Designing an antibody against a bacterial thioredoxin family protein

Near the C-terminus of this bacterial thioredoxin family protein, a helix lies beside a pair of strands, forming a patch of hydrophobic side chains edged with charges. An antibody Fv covers that surface. Every structure and every change in binding described here comes from prediction, not measurement.

Target: MSELSLNTLEELDEVLKQDKGVLLYFSTPQCNVCKVLRPKLMQLFEEHYPEIKRYYIDTTTAVELSAQHSVFTVPTILLFLDGKEFVRKSRNFSPAELISEIRRPWEIMHS

Starting Fv: VH: EVQLLESGGGLVQPGGSLRLSCAASGFTIDDQLMAWVRQAPGKGLEWVSLLWVVVDRAYYADSVKGRFTISRDNSKNTLFLQMNRLRVEDTAVYFCVRDDWDPDEFDFLWGRGTLVTVSS VL: DIQMTQSPSTLSASVGDRVTMTCRASQTVYDNLAWYQQKPGKAPKLLIYQASKLQSGIPSRFSGSGSGTEFTLTISSLQPDDVATYYCQQYARRYTFGLGTKVEIK

H: and L: mark the binder's heavy and light chains, and target residues have no prefix. Numbering is sequential along each chain. Each variant is made from, and compared with, the running best, which is initially the starting Fv.

Q: If H:L50I and H:Y59H are the only differences from the running best, does predicted binding stay the same?

A: No, it is predicted to drop sharply. In CDR-H2, H:L50 only grazes I108, while H:Y59 lies against I108 and M109 and hydrogen bonds to the I108 backbone. The shorter histidine may miss those contacts, but the variant has no reliable pose to confirm this. The start remains the running best.

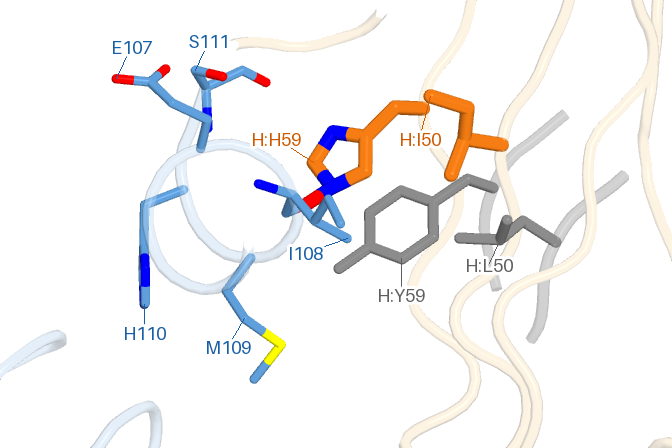
H:Y59H and H:L50I near target I108 and M109, with old side chains gray, new ones orange and target residues blue. These views use one predicted model apiece and draw its polar contacts as dashes; the text counts only contacts that most of the models share.

Q: After H:W52F, does the binder attach better?

A: Yes, it is predicted to, and this becomes the running best. Phenylalanine meets the same hydrophobic cluster as tryptophan: F86, P105, I108 and M109. The smaller ring may fit more comfortably between strand and helix.

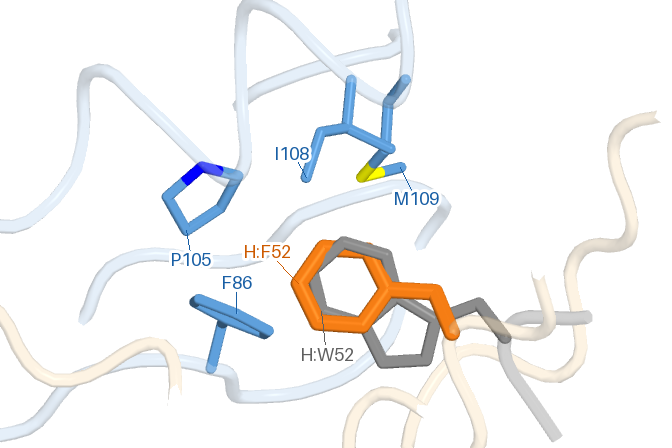
H:W52F among target F86, P105, I108 and M109.

Q: What happens to affinity with L:A92Y?

A: Predicted affinity falls steeply, so the alanine stays. This CDR-L3 residue just brushes R104 and E107. Tyrosine may be too bulky here, though the variant cannot be placed on the target with confidence.

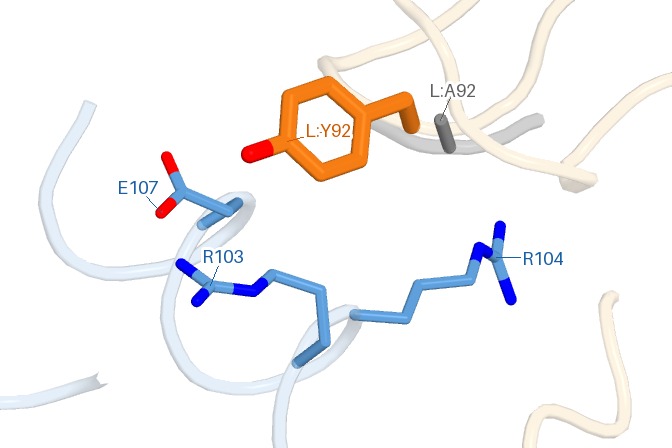
L:A92Y beside target R103, R104 and E107.

Q: With H:V54I and H:R57L, does binding remain the same?

A: No, computed binding increases, and both mutations are kept. H:57 trades a salt bridge with D82 for packing against D82, K84 and M109, while H:54 loses its faint contact with K84 and F86. Nearby, H:Y59 gains a hydrogen bond to D82 and L:R94 one to the M109 backbone, although some packing is lost elsewhere. Leucine may suit methionine and the nonpolar stem of lysine, but neither mutation is tested alone.

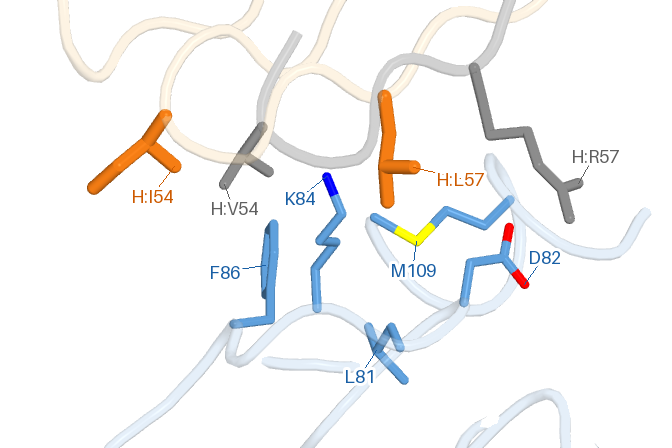
H:R57L and H:V54I near target D82, K84, F86 and M109.

Q: Do H:L57I, H:Y59L and L:R94V make the binder attach better?

A: No, it is expected to attach far less well, and the variant is dropped. Beforehand, H:L57 rests against D82, K84 and M109, H:Y59 hydrogen bonds to D82, and L:R94 hydrogen bonds to the backbone of I108 and M109. Leucine and valine side chains cannot make such bonds, which may matter, but no dependable pose emerges.

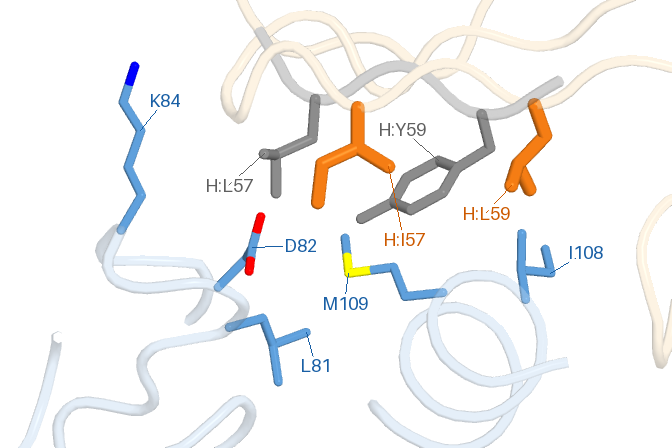
H:L57I and H:Y59L near target D82, K84, I108 and M109.

Q: How does affinity respond to H:V53L and H:V55T?

A: Modelled affinity rises, giving a new running best. H:53 has no stable target contact before or after. H:55 stays against K84 and F86 but loses a backbone hydrogen bond to K84. In CDR-H3, H:P103 regains contact with E101, while H:D102 comes close to that same negative charge. These contacts do not clearly explain the gain.

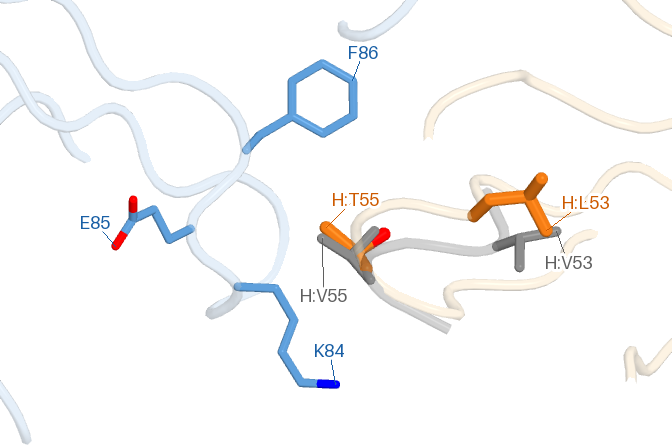
H:V55T and H:V53L with target K84, E85 and F86.

Q: If H:L50V, H:F52T and H:T55V are made together, is binding unchanged?

A: No, predicted binding decreases greatly, and none is kept. The Fv takes a different pose, with H:V50 against F72, H:T52 barely reaching it, and H:V55 grazing T59 and V63. Removing the H:F52 ring from its hydrophobic cluster is a plausible cause, since threonine fills much less space.

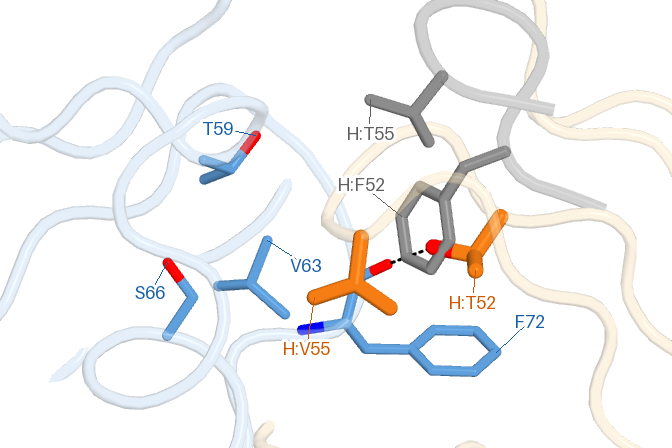
H:F52T and H:T55V near target T59, V63 and F72, with the old binder laid onto the new pose.

Q: After H:L33F, H:Y59V and L:R93G, is attachment better than before?

A: Yes, it is predicted to improve, and all three carry forward. In CDR-H1, leucine only skims R104 and I108, whereas phenylalanine sits against P105, I108 and M109. H:F52 exchanges I108 for L81, and H:L50 settles against I108. This fuller hydrophobic packing may outweigh the losses: H:V59 keeps M109 but gives up the hydrogen bond to D82, and L:G93 lacks arginine's salt bridge to E107. The credit belongs to the set.

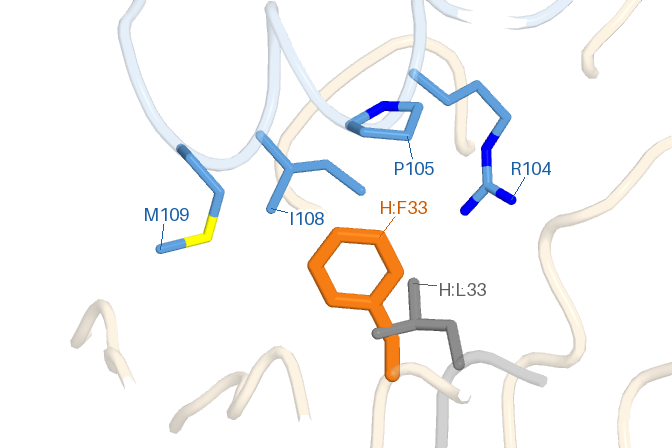
H:L33F with target R104, P105, I108 and M109.

Q: What does L:N32A do to affinity?

A: Predicted affinity holds about steady, and the running best stands. The CDR-L1 asparagine leans on R104, while alanine makes no lasting contact, suggesting that this interaction contributes little.

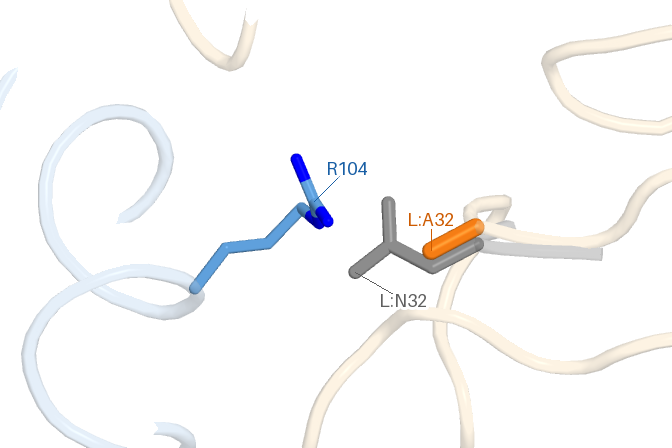
L:N32A beside target R104.

Q: With H:W101N and L:G93Y as the only differences, does binding stay the same?

A: No, computed binding is much weaker, and the variant is set aside. H:W101 covers F86 and P105, and L:G93 lightly touches E107 and I108. Afterwards the pose changes: H:N101 hydrogen bonds to the backbone of target N32 and V33, and L:Y93 meets S70 and R88. Lost aromatic packing, added bulk at L:93, or both may be responsible.

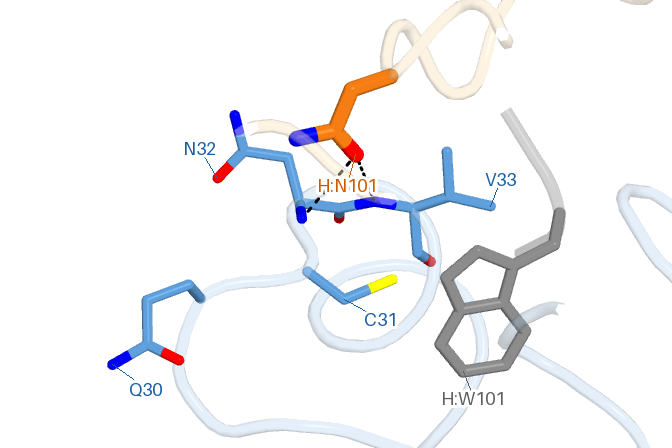
H:W101N near target N32 and V33, with the old binder superimposed on the new pose.

Q: Does the binder hold on better with H:F33Q, H:D102K and H:F106W?

A: No, its predicted hold is far weaker, so these are discarded. Lysine might seem a natural partner for E101, but the Fv relocates: H:Q33 hydrogen bonds to T73, H:K102 makes a backbone hydrogen bond with N92, and H:W106 lies against R91. Polar glutamine may be a poor substitute for the ring on P105, I108 and M109, though its effect is not isolated.

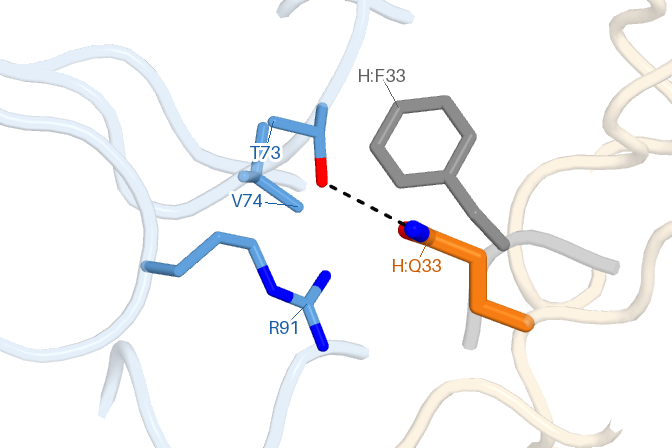
H:F33Q near target T73, V74 and R91, with the old binder overlaid on the new pose.

Q: What happens to affinity when L:Y30W is introduced?

A: Expected affinity stays about level, and tyrosine is retained. Either ring rests against R103, so the larger one appears to add little.

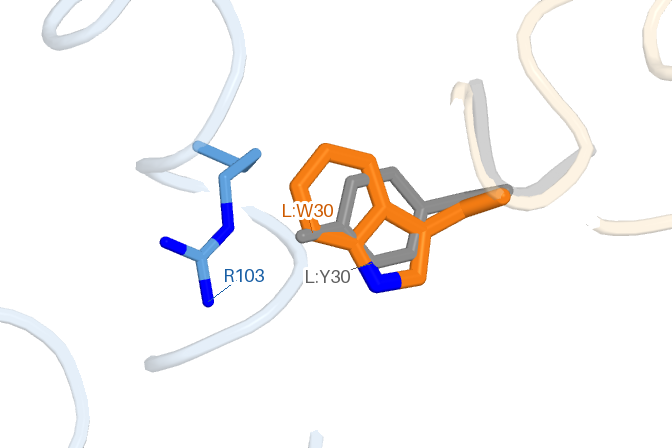
L:Y30W beside target R103.

Q: Do H:F52Y and H:T55S leave binding as it is?

A: No, modelled binding falls a long way, and neither is adopted. H:Y52 keeps F86 but loses L81, P105 and M109, while H:S55 keeps K84 but loses L81. CDR-H3 also parts from E101. Tyrosine's hydroxyl may be unwelcome in this nonpolar cluster, and serine lacks threonine's methyl group for packing.

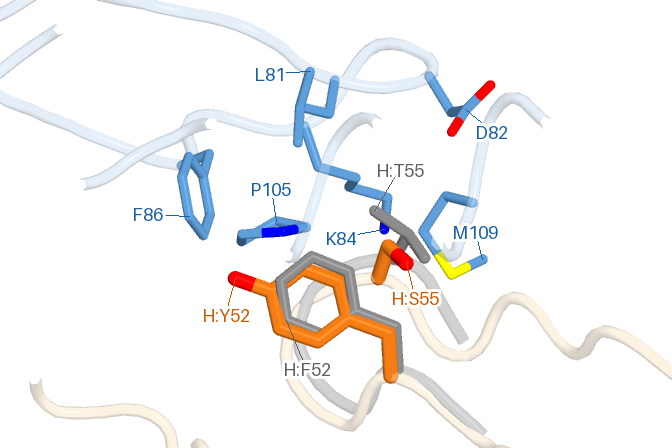
H:F52Y and H:T55S with target L81, K84, F86, P105 and M109.

Q: After H:L57K and L:G93R, does the binder attach better?

A: No, it is predicted to attach about as before, leaving the running best unchanged. Lysine touches D82 as leucine does, without forming a salt bridge. The restored arginine reaches E107 and hydrogen bonds to S111, but such bonds at the chain's end may merely replace bonds to water.

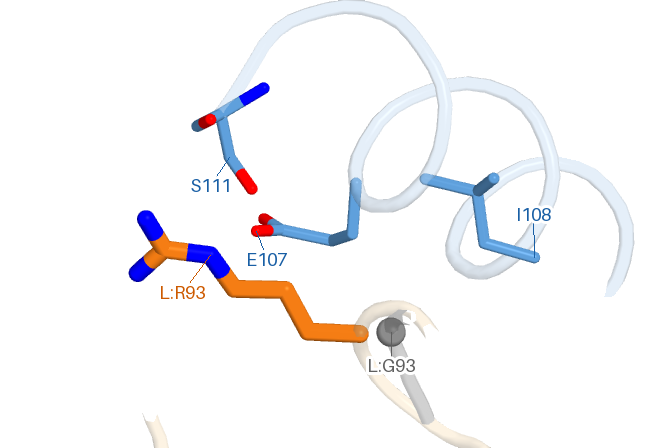
L:G93R with target E107, I108 and S111.

Q: Where does affinity go with H:W101S and H:F106H?

A: Predicted affinity falls, and the variant is not kept. Serine gives up tryptophan's packing against F86 and P105 and only grazes R104. H:106 loses its slight touch on R104, and H:P103 leaves E101. The missing tryptophan surface is the likeliest cause, though the paired mutation leaves doubt.

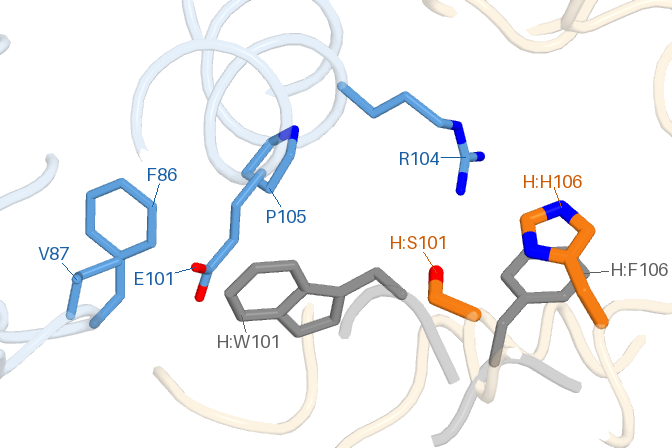
H:W101S and H:F106H near target F86, E101, R104 and P105.

The overall best design carries H:L33F, H:W52F, H:V53L, H:V54I, H:V55T, H:R57L, H:Y59V and L:R93G. It is predicted to bind far better than the start, with a confidently modelled interface.

Final Fv: VH: EVQLLESGGGLVQPGGSLRLSCAASGFTIDDQFMAWVRQAPGKGLEWVSLLFLITDLAVYADSVKGRFTISRDNSKNTLFLQMNRLRVEDTAVYFCVRDDWDPDEFDFLWGRGTLVTVSS VL: DIQMTQSPSTLSASVGDRVTMTCRASQTVYDNLAWYQQKPGKAPKLLIYQASKLQSGIPSRFSGSGSGTEFTLTISSLQPDDVATYYCQQYAGRYTFGLGTKVEIK

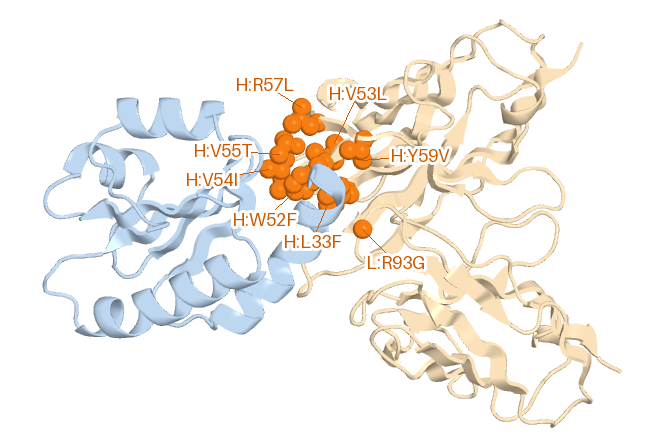
The whole final complex, with the target pale blue, the binder pale orange and side chains that differ from the start as orange spheres.

For this target, the predictions favor aromatic cover over the hydrophobic patch of L81, F86, P105, I108 and M109: phenylalanine at H:33 and H:52, and tryptophan at H:101. The evidence is cleanest at H:52, where phenylalanine beats tryptophan as a lone mutation. Around these rings, the favored design places aliphatic side chains at H:50, H:54, H:57 and H:59, and threonine at H:55.

Along the helix, it retains the H:D99 salt bridge to R104, a backbone hydrogen bond between L:Y91 and R104, and the L:R94 hydrogen bond to the I108 backbone, although none is tested alone. L:30 accepts tyrosine or tryptophan, L:32 tolerates alanine, and adding positive charges at H:57 and L:93 brings no clear benefit. The predictions argue against tyrosine at L:92, and against combinations that replace the central rings with smaller or more polar side chains.